# Designing an antibody Fv against a Ruminococcus SpoVG family protein

Target, a SpoVG family protein from Ruminococcus: MAQNTNYKGTKNNNQKKKLPYIKVRIDKLVDIDNCNTKAFASVTVGGAVAIHGIRVMNSRKGLFVAMPASNYVDENGETKFSEIAHPISKESRDMLNSKVMEVYHQALDEQQSEKETEDMSEDESESFTQSM

Starting Fv: VH: EVQLVQSGAEVKKPGSSVKVSCKASGGSISNHGISWVRQAPGQGLEWMGVILPIKGIINYAQKFQGRVTITADESTSTAYMELSSLRSEDTAVYYCARELYEFEPGTAIAYWGQGTLVTVSS VL: NFMLTQPHSVSESPGKTVTISCTRSSGKIYLQEVQWYQQRPGSAPTTVIYDSNNRPSGVPDRFSGSIDSSSNSASLTISGLKTEDEADYYCQSVNIVRKSMVFGGGTKLTVL

In silico complex, binder last:
């Protein structure tokens, strides 16, 4: 199988993903110093369900993907967080996190390319706001 | 099922404007991206911009920024594309196109209008 | 910004299989979906592949789409080629930051 679309053939044929295909969008790149949120993202699961409010976040251990969550105050007055939408297996979480991070880095590369073009002409404009 | 019917062909002089309409039947335009794509004679497809009315999202291709205006009238299920300061190289067939997914920007095109020829000549 | 490069033309005999390539110049092709549109002479385009490998209702299963990460390309494959398949074919993807559609230059398929 040259380029392979499907199969590598030696083992694990049934271990090909049964996971739904996901599409990732970057809704906004956050270009603010000292902000732990680096991007807002959305995913579409299996062409059927969209999940918004996903964030690429910075931490002391590096970047990570935060699923949308709501908060509530427990009986002790402490704020707790509960994910509203999330992967339900390690395999699905790893797949979603990996794809969000890859798309995020590609978006950064695209943004950098556009900044270099703007610097050739004018610089007081704000960063690119995508037209679509 | 869903059909996009565009306004008829137009002949325009350089420097003028054109406004092409795109009426949807059998479906809503409010929840879907409505893209505009043009094709000059013998040339390929060129994306111009999109509107997603329910989200208030409008994006234009950089090439057309400042000359194109895309709007929608949800009550009549009609989208519009207006191109100003016309030049001879704007001679093209202009297509409207409804995107596939609801509430989802930048998705595949599912339905294409029949096209509107705009000829710019003196 | 990136380009999608397609061969200008391809030809093949009825009953055979043809593959039309679509190579992305920068960024990874597998990170954004690729659509394929068919345009017969004098007609509006129609969608034959969406989300890289799905067929809309009414498109024959002899049309298929695929992604090859190693060559950074998408492919439209038409098996059992028929004379009615003679058309121009365009691939399309999306620029993430600009949120804009990018079309390939188009491929004229001749069935002879």
């Amino acid at each position: 199988m040259a380029q392979n679309t499907n199969y590598k053939g030696t083992k694990n044929n049934n271990q090909k993903k049964k996971l739904p295909y996901i599409k990732v969008r970057i809704d906004k790149l956050v270009d603010i110093d000292n902000c732990n949120t680096k991007a807002f993202a959305s995913v579409t699961v299996g062409g059927a369900v969209a999940i918004h409010g996903i964030r690429v976040m910075n931490s002391r251990k590096g970047l990570f993907v935060a699923m949308p969550a709501s908060n509530y105050v427990d009986e002790n007055g402490e704020t707790k967080f509960s994910e509203i939408a999330h992967p339900i297996s390690k395999e699905s979480r790893d797949m979603l996190n990996s794809k969000v991070m890859e798309v995020y880095h590609q978006a950064l590369d695209e943004q950098q390319s556009e900044k270099e073009t703007e610097d050739m002409s004018e610089d007081e404009s704000e960063s690119f706001t995508q037209s679509m | 099922e869903v059909q996009l019917v565009q306004s008829g062909a137009e002949v325009k002089k350089p420097g003028s404007s054109v406004k092409v309409s795109c009426k949807a039947s059998g479906g809503s335009i409010s929840n879907h991206g409505i893209s505009w794509v043009r094709q000059a004679p013998g040339q390929g497809l060129e994306w111009m911009g999109v509107i997603l009315p329910i989200k208030g999202i409008i994006n234009y291709a950089q090439k057309f920024q400042g000359r194109v205006t895309i709007t929608a009238d949800e009550s009549t299920s009609t989208a519009y594309m207006e191109l100003s300061s016309l030049r001879s190289e704007d001679t093209a067939v202009y297509y409207c196109a409804r995107e596939l997914y609801e509430f989802e920007p930048g998705t595949a095109i599912a339905y294409w209008g029949q096209g509107t020829l705009v000829t710019v000549s003196s | 910004n990136f380009m999608l490069t397609q061969p200008h033309s391809v030809s093949e005999s009825p009953g055979k299989t043809v593959t039309i390539s679509c190579t992305r110049s920068s960024g990874k092709i597998y990170l954004q979906e690729v659509q394929w549109y068919q345009q017969r002479p004098g007609s509006a385009p129609t969608t034959v592949i969406y989300d890289s490998n799905n067929r809309p209702s009414g498109v024959p299963d002899r049309f298929s789409g695929s992604i090859d990460s190693s060559s950074n390309s998408a492919s439209l494959t038409i098996s059992g080629l028929k004379t009615e398949d003679e058309a121009d074919y365009y691939c399309q993807s999306v620029n993430i930051v600009r949120k804009s559609m990018v079309f390939g230059g188009g491929t004229k398929l001749t069935v002879l």

The site combines a target strand carrying K23 and R25 with a helix spanning E102 to E114. Initially, CDR-H3 meets the strand, while CDR-L1 and CDR-L3 reach both. Antibody residues are marked VH or VL, and unmarked residues are the target's. Numbering is sequential along each chain. All structures and binding effects here are computed predictions, not experimental findings.

## Design 1

Would VL N95→Q be a predicted gain or loss for binding?

Result: Neither one, so the starting design stays. The longer CDR-L3 amide grazes target E114 as well as E110. The pose shifts, and VL V97 trades its E110 contacts for packing against target L29.

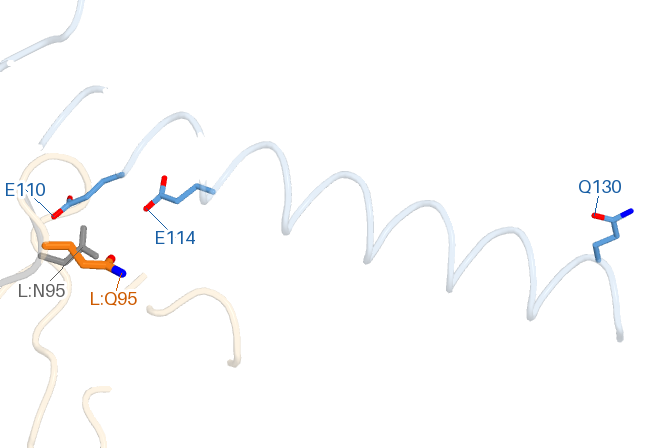
VL N95→Q near target E110, E114 and Q130, with the old side chain gray, the new one orange and target residues blue. Here and below, any dashes link polar atoms that lie close in one sampled model; some don't hold up in repeat predictions, and the text doesn't count them.

## Design 2

How is predicted binding affected by VH P105→I?

Result: It isn't, really, and proline stays. This CDR-H3 residue loses its faint contact with target R25, and in the shifted pose VL K99 releases target D27.

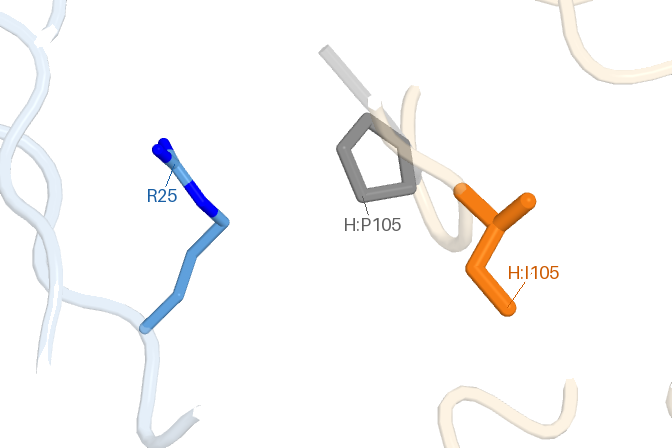
VH P105→I beside target R25.

## Design 3

What is the modelled binding consequence of VL S100→L?

Result: Decline. The CDR-L3 serine only brushes target M132, and leucine finds no lasting partner. The cost may come from a shifted pose, which breaks backbone hydrogen bonds to target Q106 and E110 and brings positive VH K55 and VL R98 near positive target R25.

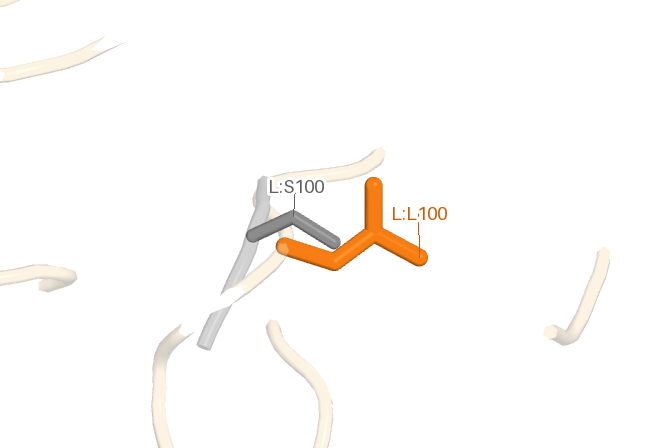
VL S100→L, with the old binder laid onto the new pose.

## Design 4

Is VH A110→E predicted to improve on the best design so far?

Result: Yes, and it is carried forward. Neither residue at this CDR-H3 position steadily contacts the target. The pose shifts and VH E104 settles against target A50, suggesting an indirect benefit.

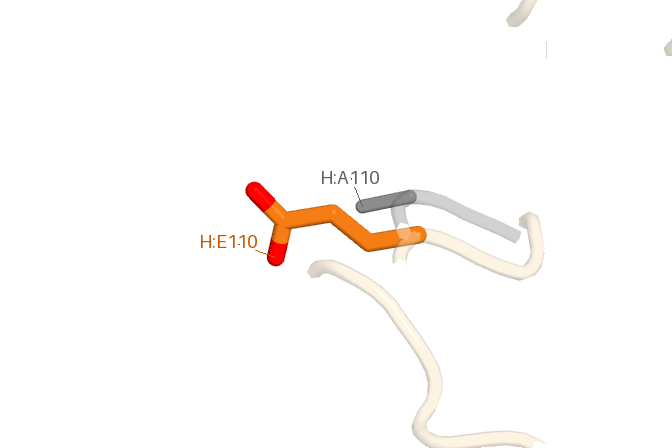
Close-up of VH A110→E.

## Design 5

Good or bad for predicted binding: VL V97→T?

Result: Very bad. The CDR-L3 valine rests against target A107, E110 and Q111, with a backbone hydrogen bond to E110. Threonine swaps a methyl for a hydroxyl, which may suit this packing poorly. The variant cannot be placed reliably, so its contacts are unknown.

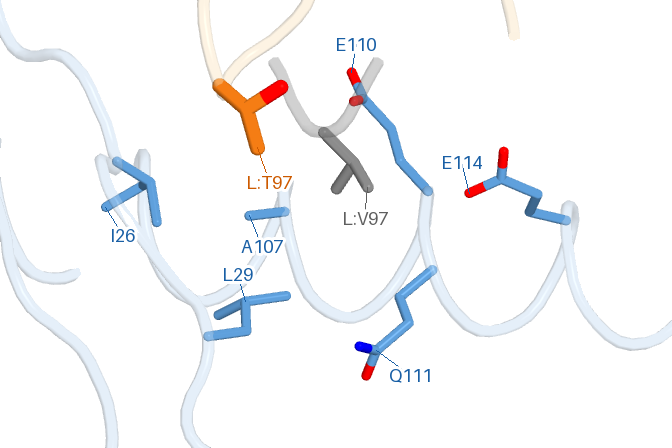
VL V97→T laid onto the earlier pose, with target I26, L29, A107, E110, Q111 and E114.

## Design 6

Would VH I34→V be an expected gain or loss for binding?

Result: Neither one, so isoleucine stays. This CDR-H1 position has no steady target partner before or after losing a carbon.

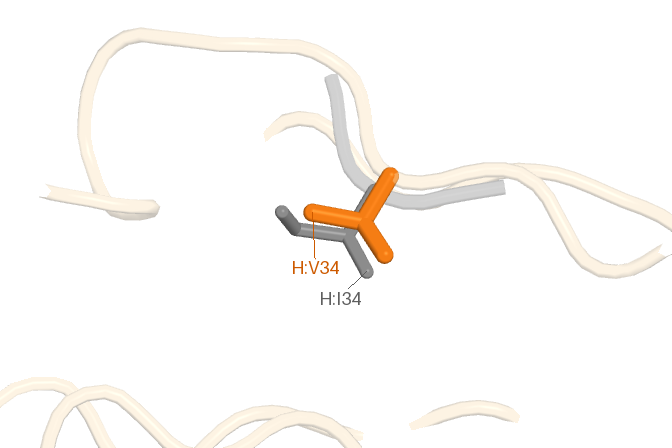
Close-up of VH I34→V.

## Design 7

How is computed binding affected by VL G27→V?

Result: Very negatively. The CDR-L1 glycine skims target Q106, whereas valine holds no contact. The pose shifts, and despite new packing by VL I29 and VL Y30, the loop loses hydrogen bonds to target Q106 and E102. Branching next to the backbone may strain this loop.

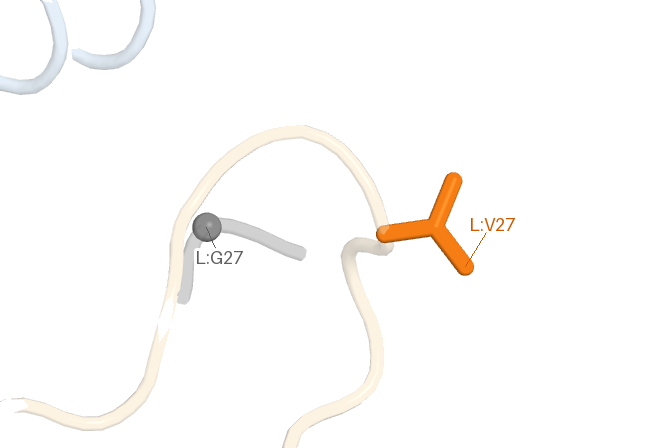
VL G27→V, with the old binder laid onto the new pose.

## Design 8

What is the predicted binding consequence of VL Y30→F?

Result: Decline, and a large one. The CDR-L1 tyrosine lies against target E102 and hydrogen-bonds to it. Phenylalanine, in a shifted pose, only grazes target Y21, K99 and E102. The missing hydroxyl probably anchors the ring.

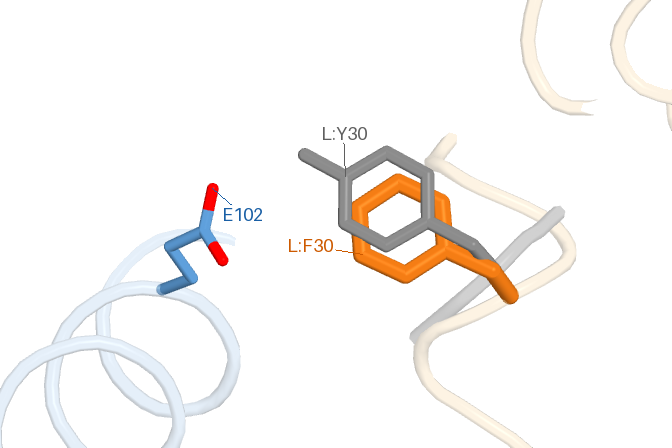
VL Y30→F beside target E102.

## Design 9

Is VL Y30→D expected to improve on the best design so far?

Result: No, a large step backward. Aspartate loses both the packing and the hydrogen bond with target E102, and a new salt bridge from VL K28 to E102 does not compensate. The position seems to need a donor that reaches this acid, which neither aspartate nor phenylalanine supplies.

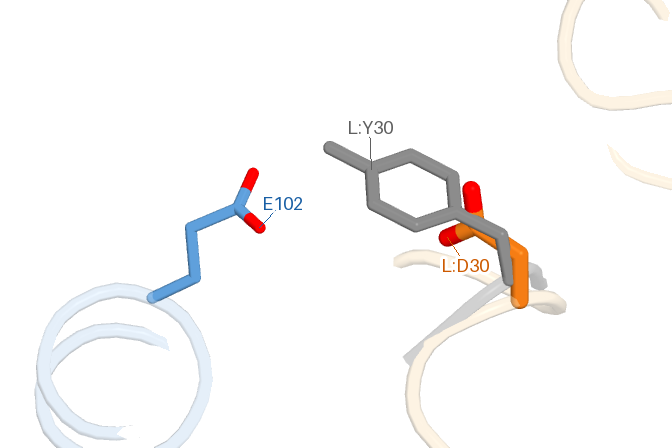
VL Y30→D beside target E102.

## Design 10

Good or bad for modelled binding: VH Y101→H?

Result: Bad. The CDR-H3 tyrosine lightly touches target K23 and G47, while histidine holds neither. VH E104 also loses target A50 and H52, and VH P105 loses its packing against target R25, suggesting that the loop is disturbed.

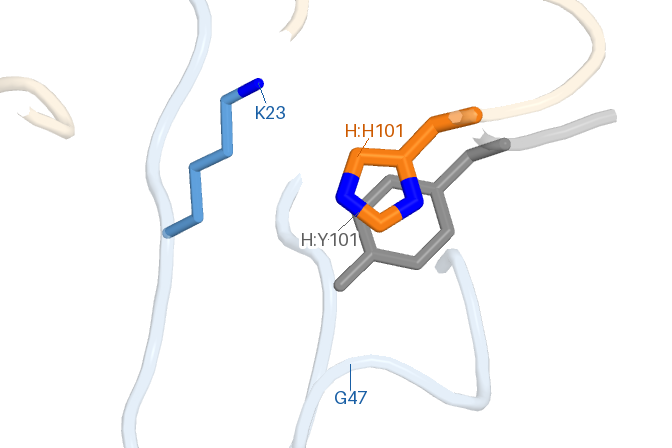
VH Y101→H near target K23 and G47.

## Design 11

Would VL I96→M be a computed gain or loss for binding?

Result: A large loss. The CDR-L3 isoleucine spans strand and helix, contacting target I26, V103, Q106, A107 and E110. Methionine reaches only R25, I26 and V103, and both VL backbone hydrogen bonds to E110 disappear. A compact, branched side chain apparently fits this groove better.

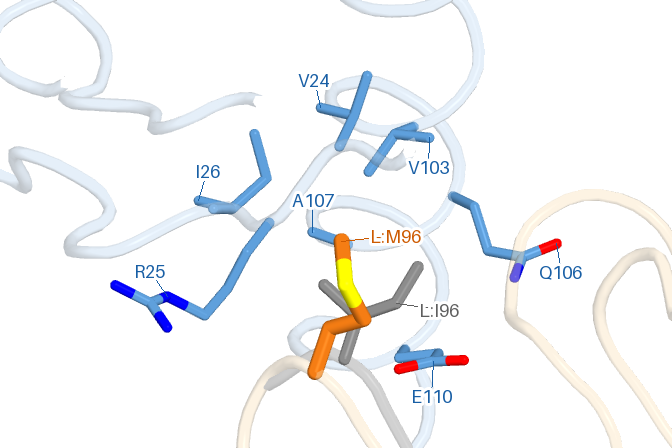
VL I96→M among target V24, R25, I26, V103, Q106, A107 and E110.

## Design 12

How is predicted binding affected by VL G27→L?

Result: It isn't, really, so glycine stays. The pose shifts, and leucine packs against target Q106, D109 and E110 without net benefit. Since leucine is tolerated, valine's problem here is probably shape rather than size.

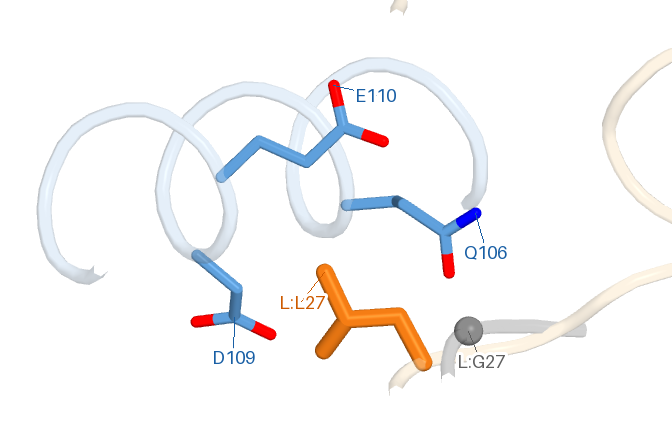
VL G27→L with target Q106, D109 and E110.

## Design 13

What is the expected binding consequence of VL S52→N?

Result: Improvement, and it is kept. The CDR-L2 serine has no steady partner, but the longer asparagine hydrogen-bonds to target Y21. VL E33 also gains a salt bridge to target K99. These plausibly outweigh a lost hydrogen bond from VL K99 to the backbone of target D27.

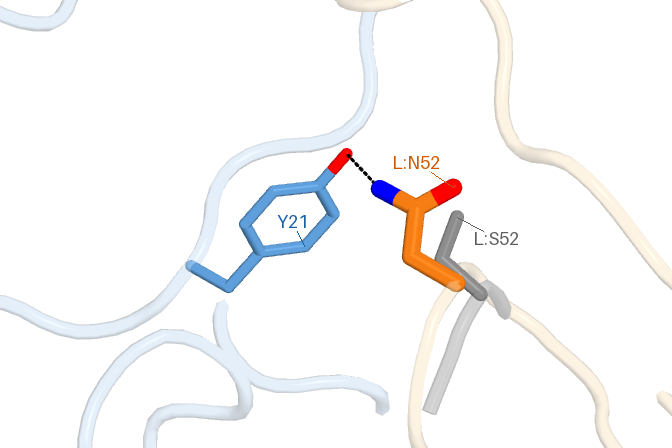
VL S52→N beside target Y21.

## Design 14

Is VL M101→L predicted to improve on the best design so far?

Result: No, a step backward. Neither residue at this CDR-L3 position engages the target, yet VH E104 loses target A50 and H52, and VH P105 stops packing against target R25. The contacts do not explain how the effect crosses between chains.

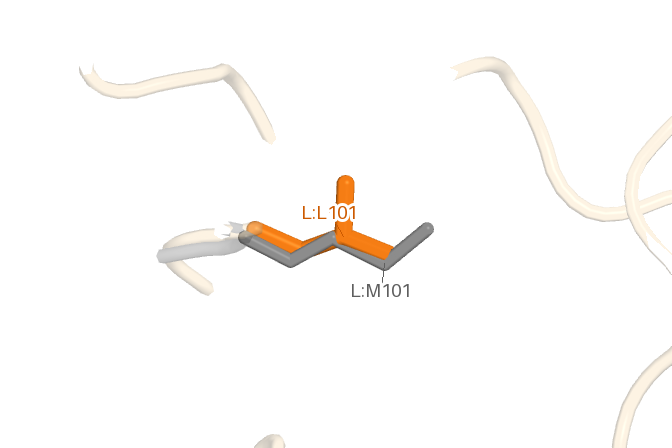
Close-up of VL M101→L.

## Design 15

Good or bad for computed binding: VH Y101→D?

Result: Good, and it is carried forward. Aspartate turns a glancing contact with target K23 into a salt bridge, something histidine cannot offer, so complementary charge is the likely reason. Elsewhere, VL Y30 gains packing against target Y7 and K8, and VL L31 against Y7.

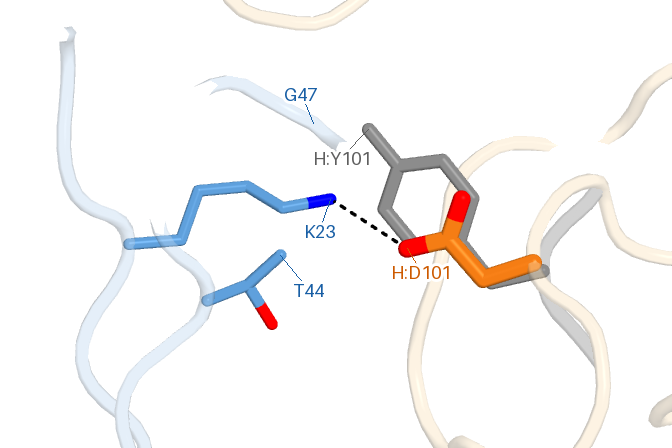
VH Y101→D with target K23, T44 and G47.

## Design 16

Would VH E104→L be a predicted gain or loss for binding?

Result: Neither one, so glutamate stays. This CDR-H3 glutamate forms a salt bridge with target R25, packs against A50 and hydrogen-bonds to H52, while leucine merely brushes T44, A50 and H52. The contacts do not explain why so little changes.

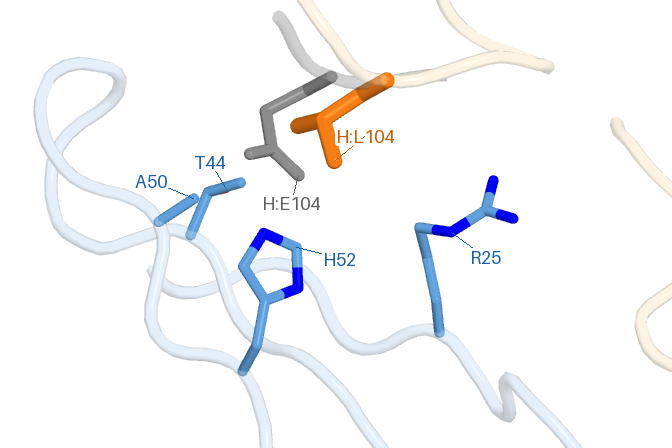
VH E104→L near target R25, T44, A50 and H52.

## The best design overall

Design 15 combines VH A110→E + VL S52→N + VH Y101→D. It is predicted to bind far better than the starting Fv, and its interface is modelled with confidence.

Its sequence: VH: EVQLVQSGAEVKKPGSSVKVSCKASGGSISNHGISWVRQAPGQGLEWMGVILPIKGIINYAQKFQGRVTITADESTSTAYMELSSLRSEDTAVYYCARELDEFEPGTAIEYWGQGTLVTVSS VL: NFMLTQPHSVSESPGKTVTISCTRSSGKIYLQEVQWYQQRPGSAPTTVIYDNNNRPSGVPDRFSGSIDSSSNSASLTISGLKTEDEADYYCQSVNIVRKSMVFGGGTKLTVL

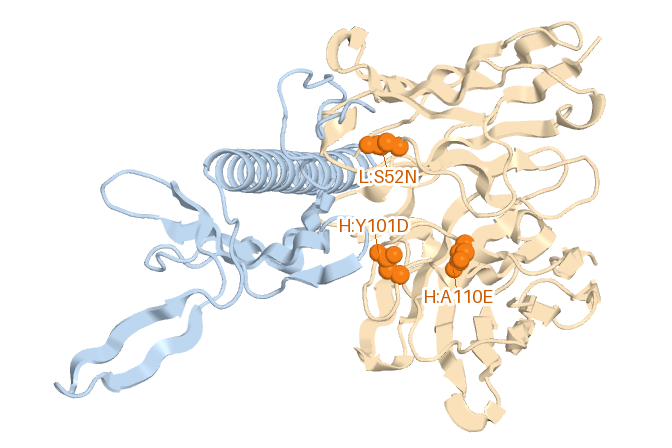
The final complex, with the target pale blue, the binder pale orange and side chains that differ from the start as orange spheres.

## What this target wants

The predictions favor a light chain that grips both helix and strand. That grip calls for branched hydrophobic side chains at VL I96 and VL V97, and the hydroxyl-bearing ring of VL Y30 at target E102.

Around this core, they favor matched polar partners: asparagine at VL 52 for target Y21, and aspartate at VH 101 for target K23. Glutamate at VH 110 appears to help indirectly. Not every salt bridge is essential, since the one at VH 104 can be lost with little predicted effect.

They disfavor threonine at VL 97, methionine at VL 96, and phenylalanine or aspartate at VL 30. They also disfavor valine at VL 27, leucine at VL 100 or VL 101, and histidine at VH 101. Those replacements make no steady target contact themselves, but appear to unsettle residues that do.